# An antibody Fv against a DUF2098 domain protein

The starting design is an antibody Fv set against the strands and an adjoining loop of a DUF2098 domain-containing protein from Methanobacteriales.

Target: MDISSQLVLLEGKDVIFKWGEDGRQLEGKITKIHGKHNAFTAEYYDPELDAGAGTLVSFTNVARIDGNLVVFKK

Starting design: VH: QVQLPESGPRLVKPSETLSLTCSVSGESISSRRSGWTWIRQHPGKGLEWIGNIYPRGRTFYSPSLKTRLTISIDTSKNQFYLRLNSATAADTAVYYCARLSRESDSKSFFDFGIDVWGQGTTVTVSS VL: DIVMTQSPLSLPVTPGEPASISCRSSQSSDRKQGNPKLDWYLQKPGQSPQLLIYLILLPASGVPDRFSGSGSGTYFTLKISRVEAEDVGVYYCMQRFKRPRTFGQGTKVEIK

Structure prediction before any mutation:
């Protein structure tokens, strides 16, 4: 199953984000898949804000997915 | 439909405190679904960010205003406030309150841009 | 502070004509994940600003398909595929990847 299909299955799900194979893990959520833009919205807790933060991630920035673990390219 | 009317004195004398209220309708501030912001627009010029207050009370202020600035919330009145001490003529502007909103159905707030703006209120600082 | 430089500052158009507005940041985002946090606003004559595009790409609710955003690094573009009379006003980009949040100086779009 390709990365985009795996991401669609994770829409609305709690996930663990990891920035690179040796990067830190962060709990978050994939909130919306924007197939038209080949991107998804991720949200996570930002301790600096003491609030949720959101970002838009291109599908091409995802290196691999393993269950609920989403690993980003460095 | 969320509405964000601003209110407060239209004329402020130099050295006095500029105080504005944003009255939120159509959404409860206590729901913690949104953050809130103040933006101003000087006469004939562009937009300037003043500061944010996030749902759990964390504030961030423009460095140029930080020493004079307070943004606060009163959830019981469903209002948030701008207080800018020691006003000068340079503070003359249209002041907007606005919402920092989320796009998703998430129960948590996350900062997704400034999606609802008040109508703006003109404040003149003059002798 | 990050300076956002818009071009052009004035953009006269004929209805039905495409329009393109650029915005350049003096610094890039340090974030490695996802797009730089850059948004576009429109202030129609006599009105408050309204959000058009957020996170470079995403249209705000109710924004017509003729509006699109693109960009990366320090260079960002808003395009209107076919300008309509109601699209006149001043367009602002805003960065929120470093504090303080800063707006571009605005691009006035008006009918020739």
């Amino acid at each position: 199953m390709d990365i985009s299909s795996q991401l669609v299955l994770l829409e609305g799900k709690d996930v663990i984000f990891k920035w690179g194979e040796d990067g830190r893990q962060l709990e978050g959520k994939i909130t919306k898949i924007h197939g038209k833009h080949n991107a998804f919205t991720a949200e996570y807790y930002d301790p600096e804000l003491d609030a949720g933060a959101g970002t838009l991630v291109s599908f091409t920035n995802v290196a691999r997915i393993d269950g609920n673990l989403v690993v980003f390219k460095k | 439909q969320v509405q964000l009317p601003e209110s407060g004195p239209r004329l402020v004398k130099p050295s006095e405190t500029l105080s504005l209220t944003c009255s939120v309708s159509g959404e409860s501030i206590s729901s913690r679904r949104s953050g809130w912001t103040w933006i101003r627009q000087h006469p004939g010029k562009g937009l300037e960010w003043i500061g944010n207050i996030y749902p759990r009370g964390r504030t961030f202020y423009s460095p140029s205003l930080k020493t004079r600035l307070t943004i606060s919330i009163d959830t019981s009145k469903n209002q948030f406030y701008l207080r800018l001490n020691s006003a000068t003529a340079a503070d003359t502007a249209v002041y907007y309150c606005a919402r920092l909103s989320r796009e998703s159905d998430s129960k948590s707030f996350f900062d997704f841009g400034i999606d609802v703006w008040g109508q703006g209120t003109t404040v003149t600082v003059s002798s | 502070d990050i300076v956002m430089t818009q071009s052009p500052l004035s953009l006269p158009v004929t209805p039905g004509e495409p329009a393109s507005i650029s915005c350049r940041s003096s610094q890039s985002s340090d974030r490695k994940q996802g797009n730089p946090k850059l948004d576009w606003y429109l202030q129609k004559p006599g009105q408050s600003p309204q959000l058009l595009i957020y996170l470079i790409l995403l249209p705000a609710s109710g924004v017509p398909d003729r509006f699109s955003g693109s960009g990366s690094g320090t260079y960002f573009t808003l395009k209107i595929s076919r300008v309509e009379a109601e699209d006149v006003g001043v367009y602002y980009c805003m960065q929120r990847f470093k504090r303080p949040r800063t707006f571009g100086q605005g691009t006035k779009v008006e009918i020739k």

Binder residues are marked heavy or light and numbered sequentially along each chain. CDR-H2 covers target residues 48–51, and CDR-H3 lies along 51–54. CDR-L1 and CDR-L2 meet at target L56, while CDR-L3 reaches target E48.

All structures and outcomes here are computed, not measured. Each design mutates the template, the best design so far.

## CDR-L3

Design 1. Light R99 forms a salt bridge with target E48. What does light R99H do to affinity?

Result: Predicted affinity rises, and this becomes the template. Histidine only grazes target L49, but heavy E103 gains a hydrogen bond to target T41, and heavy D111 a backbone bond to target G52. Giving up the salt bridge may let CDR-H3 settle better.

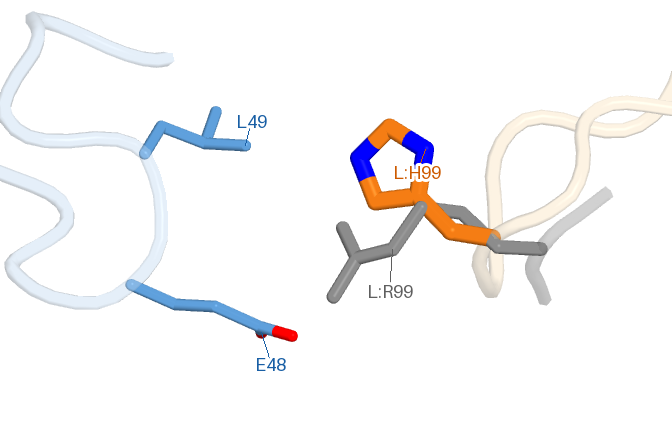
Light R99H near target E48 and L49, with the old side chain gray, the new one orange and target residues blue. Dashes in these pictures mark polar contacts in a single prediction; the text counts only contacts that most of the models share.

## The loops along target residues 48–56

Design 2. Heavy F60 rests on target E48 and L49, and heavy S106 brushes target E43. Light N35 pairs backbones with target L56 and hydrogen-bonds to target N61. What would you expect from heavy F60Y + heavy S106N + light N35P?

Result: Expect much weaker binding. No reliable pose emerges. Proline, lacking a backbone NH, is a suspect, though this design cannot separate the mutations.

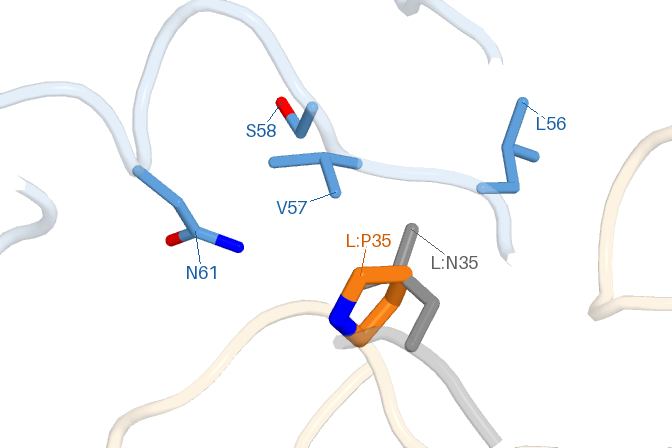
Light N35P near target L56, V57, S58 and N61.

Design 3. Light L57, in CDR-L2, lies against target H37 and L56. Would light L57F hurt the binder's grip?

Result: Yes, predicted binding weakens greatly. The ring keeps both contacts and adds target H34, but heavy E103 loses its hydrogen bonds to target T31 and T41. The extra bulk may displace CDR-H3.

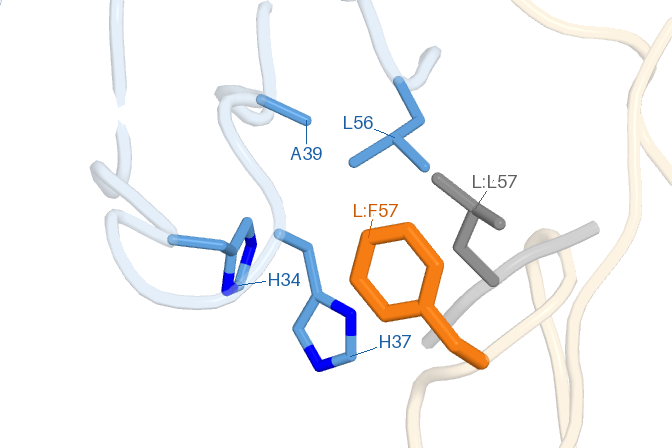
Light L57F near target H34, H37 and L56.

Design 4. Heavy P55 skims target A51, heavy F110 covers target E43, G52 and A53, and light L57 meets target H37 and L56. What does heavy P55L + heavy F110L + light L57P do to affinity?

Result: Predicted affinity falls sharply, with no dependable pose. Removing one proline and introducing another could reshape the loops, but no single mutation can be blamed.

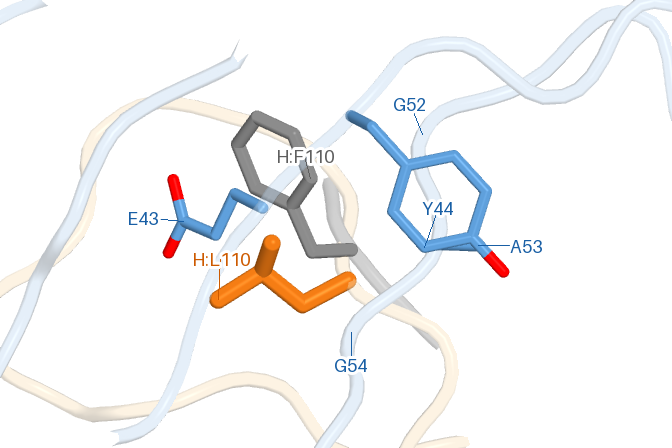
Heavy F110L, laid onto the template's pose, near target E43, G52 and A53.

Design 5. Heavy R56 forms a salt bridge with target D50, heavy F60 contacts target E48 and L49, and light H99 grazes that same leucine. What would you expect from heavy R56H + heavy F60Q + light H99F?

Result: Expect far weaker binding. None of the new residues holds a stable contact, and heavy Y54 loses target L49 and A51. CDR-H2 seems to lift away.

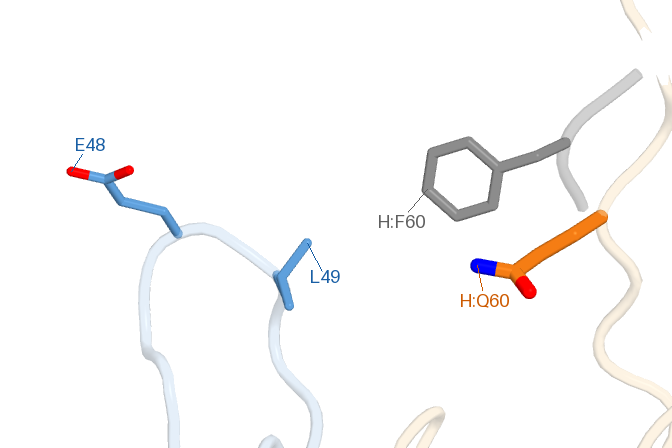
Heavy F60Q near target E48 and L49.

Design 6. Heavy F110 covers target E43, G52 and A53. Heavy D111 pairs backbones with target G52 and G54, as light N35 does with target L56. Would heavy F110S + heavy D111I + light N35E hurt the grip?

Result: Yes, modelled binding is much weaker, and the binder's placement is too uncertain for contacts to explain why. One possibility is that branched isoleucine disturbs the CDR-H3 backbone.

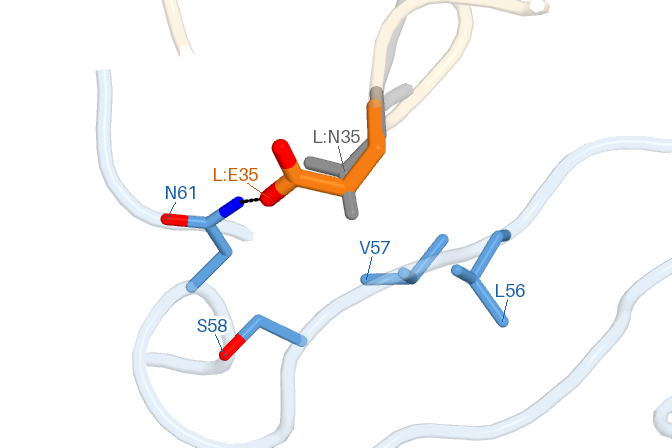
Light N35E near target L56, V57, S58 and N61.

Design 7. Heavy R58, in CDR-H2, hydrogen-bonds to the backbone of target E48 and leans on target L49. What does heavy R58V do to affinity?

Result: It greatly reduces predicted affinity. Valine merely brushes target D50, and CDR-H3 loses contacts with target G52. Arginine's long, hydrogen-bonding side chain probably helps position both loops.

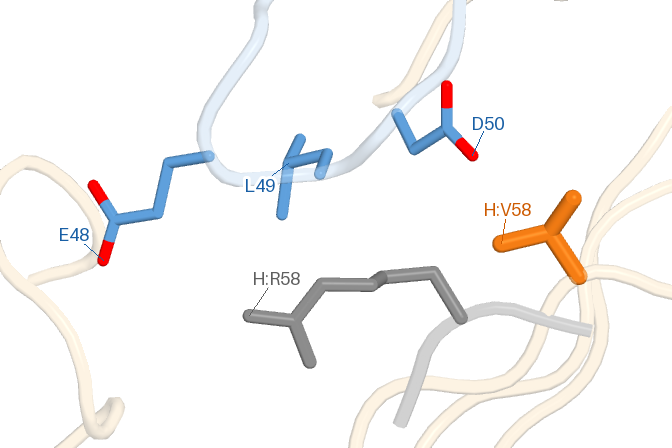
Heavy R58V near target E48, L49 and D50.

Design 8. Heavy R58 holds target E48 and L49, heavy E103 hydrogen-bonds to target T31 and T41, and the light K32 backbone bonds to target W19. What would you expect from heavy R58W + heavy E103N + light K32F?

Result: Expect a large loss of binding, with no trustworthy pose. Design 7 suggests that losing the arginine contributes, though the other mutations may too.

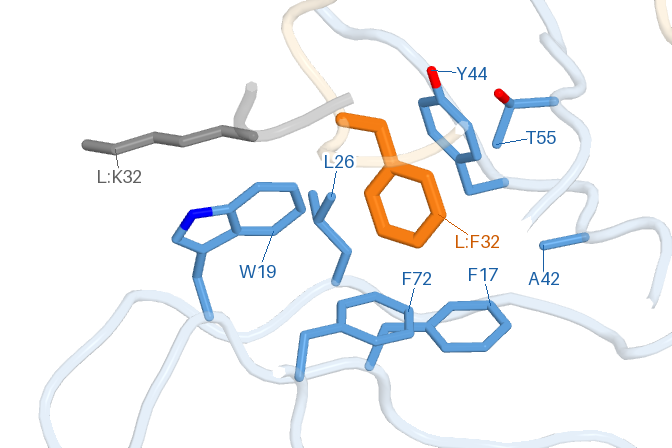
Light K32F near target W19, L26, Y44 and F72.

## CDR-L1 at target L56

Design 9. Light N35 pairs backbones with target L56, and its side chain hydrogen-bonds to that residue and target N61. Would light N35P alone hurt the grip?

Result: Yes, predicted binding drops steeply. Proline touches target L56 and V57 but makes none of those hydrogen bonds, probably because it has neither a backbone NH nor a polar side chain. This could suffice to explain design 2.

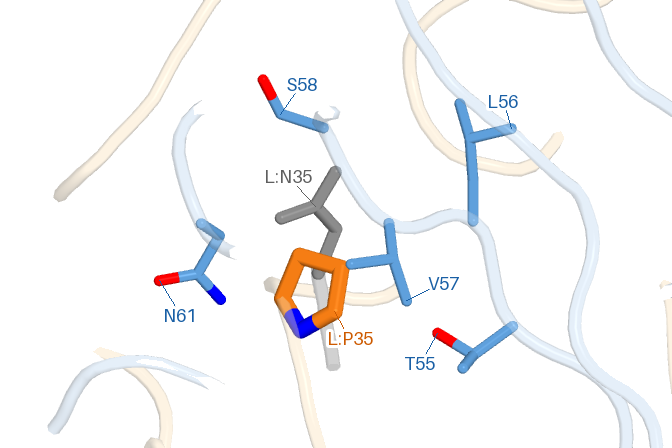
Light N35P near target T55, L56, V57 and N61.

Design 10. The template still has light N35 bonded to target L56 and N61. What does light N35E alone do to affinity?

Result: It raises predicted affinity and joins the template. Glutamate keeps the backbone pairing and the bond to target N61, while the side-chain bond to target L56 disappears. The contacts do not explain the gain. Design 6's loss evidently involves its heavy mutations.

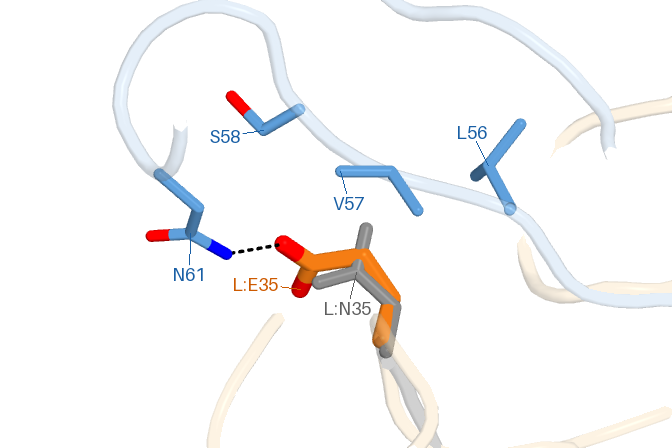
Light N35E beside target L56 and N61.

## CDR-H3 and CDR-L1 across the strands

Design 11. Heavy F112 sits against target E43 and G54. What would you expect from heavy F112L?

Result: Expect weaker binding. Leucine reaches only target G54, and heavy D111 loses its backbone bond to that glycine. The larger ring may brace the loop.

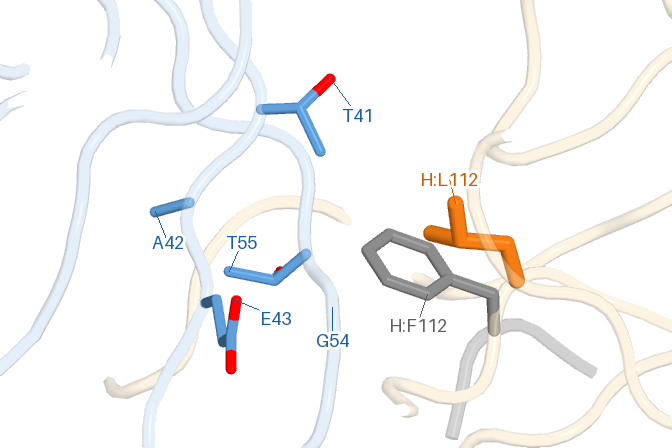
Heavy F112L near target T41, E43 and G54.

Design 12. Heavy F110 covers target E43, G52 and A53. Light R31 grazes target W19 and K74, while light G34 skims target W19 and residues 55–57. Would heavy F110S + light R31E + light G34F hurt the grip?

Result: No, predicted binding improves, and all three enter the template. Heavy S110 retains the packing and hydrogen-bonds to target E43. Light E31 bonds to target W19 and forms a salt bridge with target R24. Light F34 nestles among target W19, L26, Y44, T55, V57 and F72. Covering this largely hydrophobic patch plausibly helps, but the credit cannot be divided.

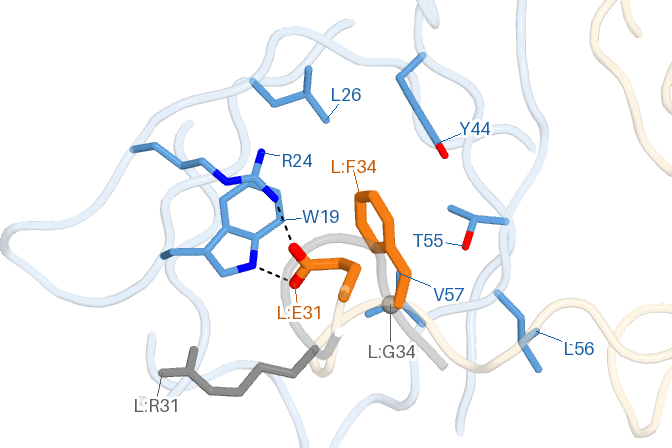
Light G34F + light R31E near target W19, R24, L26, Y44 and V57.

Design 13. Heavy D111 pairs backbones with target G52 and G54. What does heavy D111E do to affinity?

Result: It leaves predicted affinity about the same, so the template stays. Both bonds persist, presumably because a slightly longer acidic side chain leaves the main chain undisturbed.

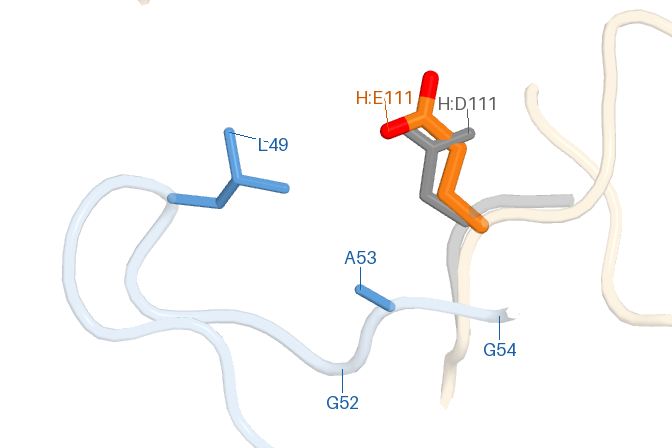
Heavy D111E near target G52, A53 and G54.

## The light loops around target L56

Design 14. Light L57 contacts target H37 and L56. What would you expect from light L57N?

Result: Expect weaker binding. Asparagine still touches target H37 and bonds to it through its own backbone, but loses target L56. With design 3, this suggests that the site suits a medium-sized nonpolar residue.

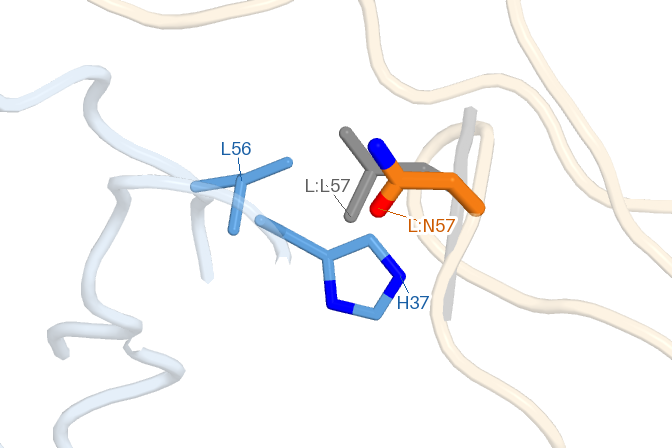
Light L57N near target H37 and L56.

Design 15. Light E35 lies against target L56, with their backbones paired. Would light E35S hurt the grip?

Result: No, predicted binding holds steady, and the template is unchanged. Serine preserves the pairing and adds a side-chain bond to the target L56 backbone. Negative charge therefore seems unnecessary here.

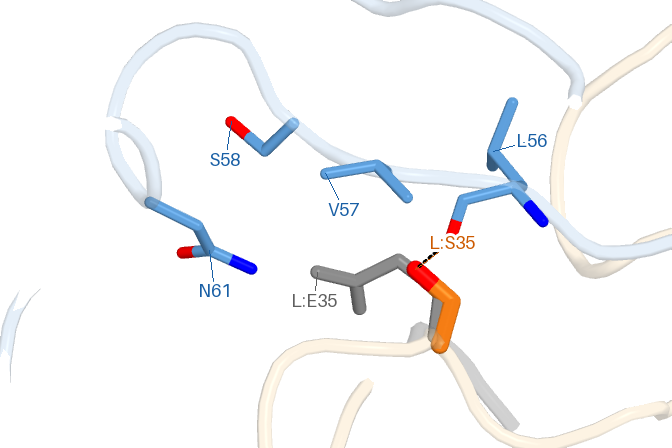
Light E35S near target L56 and N61.

Design 16. Light L58, in CDR-L2, rests on target H34 and L56. What does light L58I do to affinity?

Result: Predicted affinity hardly moves, and the template keeps leucine. Isoleucine makes the same contacts, probably because its size and hydrophobicity are similar.

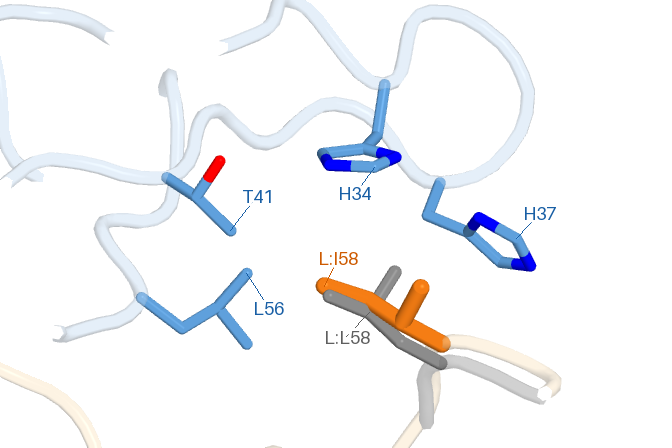
Light L58I near target H34 and L56.

## The whole interface

The best is design 12, carrying heavy F110S + light R31E + light G34F + light N35E + light R99H. It is predicted to bind far better than the start, with a confidently modelled interface.

Final design: VH: QVQLPESGPRLVKPSETLSLTCSVSGESISSRRSGWTWIRQHPGKGLEWIGNIYPRGRTFYSPSLKTRLTISIDTSKNQFYLRLNSATAADTAVYYCARLSRESDSKSFSDFGIDVWGQGTTVTVSS VL: DIVMTQSPLSLPVTPGEPASISCRSSQSSDEKQFEPKLDWYLQKPGQSPQLLIYLILLPASGVPDRFSGSGSGTYFTLKISRVEAEDVGVYYCMQRFKHPRTFGQGTKVEIK

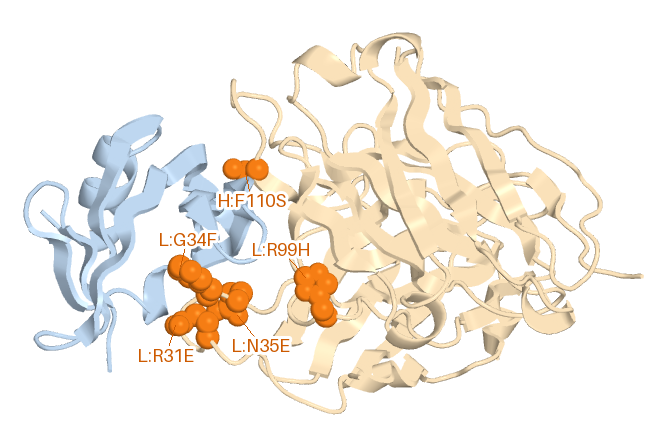
The final complex, with the target pale blue, the binder pale orange and side chains that differ from the start as orange spheres.

The predictions favor backbone pairing along the target's 52–56 stretch. Heavy 111 serves with aspartate or glutamate, and light 35 with glutamate or serine, but proline at light 35 is best avoided.

Around that pairing, they favor phenylalanine over leucine at heavy 112, leucine over phenylalanine or asparagine at light 57, and either leucine or isoleucine at light 58. An aromatic light 34 on the target W19 patch, an acidic light 31 beside target R24 and a small polar heavy 110 beside target E43 are favored as a set.

Near target residues 48–51, they favor histidine over arginine at light 99 and an intact CDR-H2: a long hydrogen-bond donor in heavy R58, probably supported by basic heavy R56 and aromatic heavy Y54 and F60. They disfavor shortening heavy 58 to valine, or adding bulk that costs heavy E103 its bonds to target T31 and T41.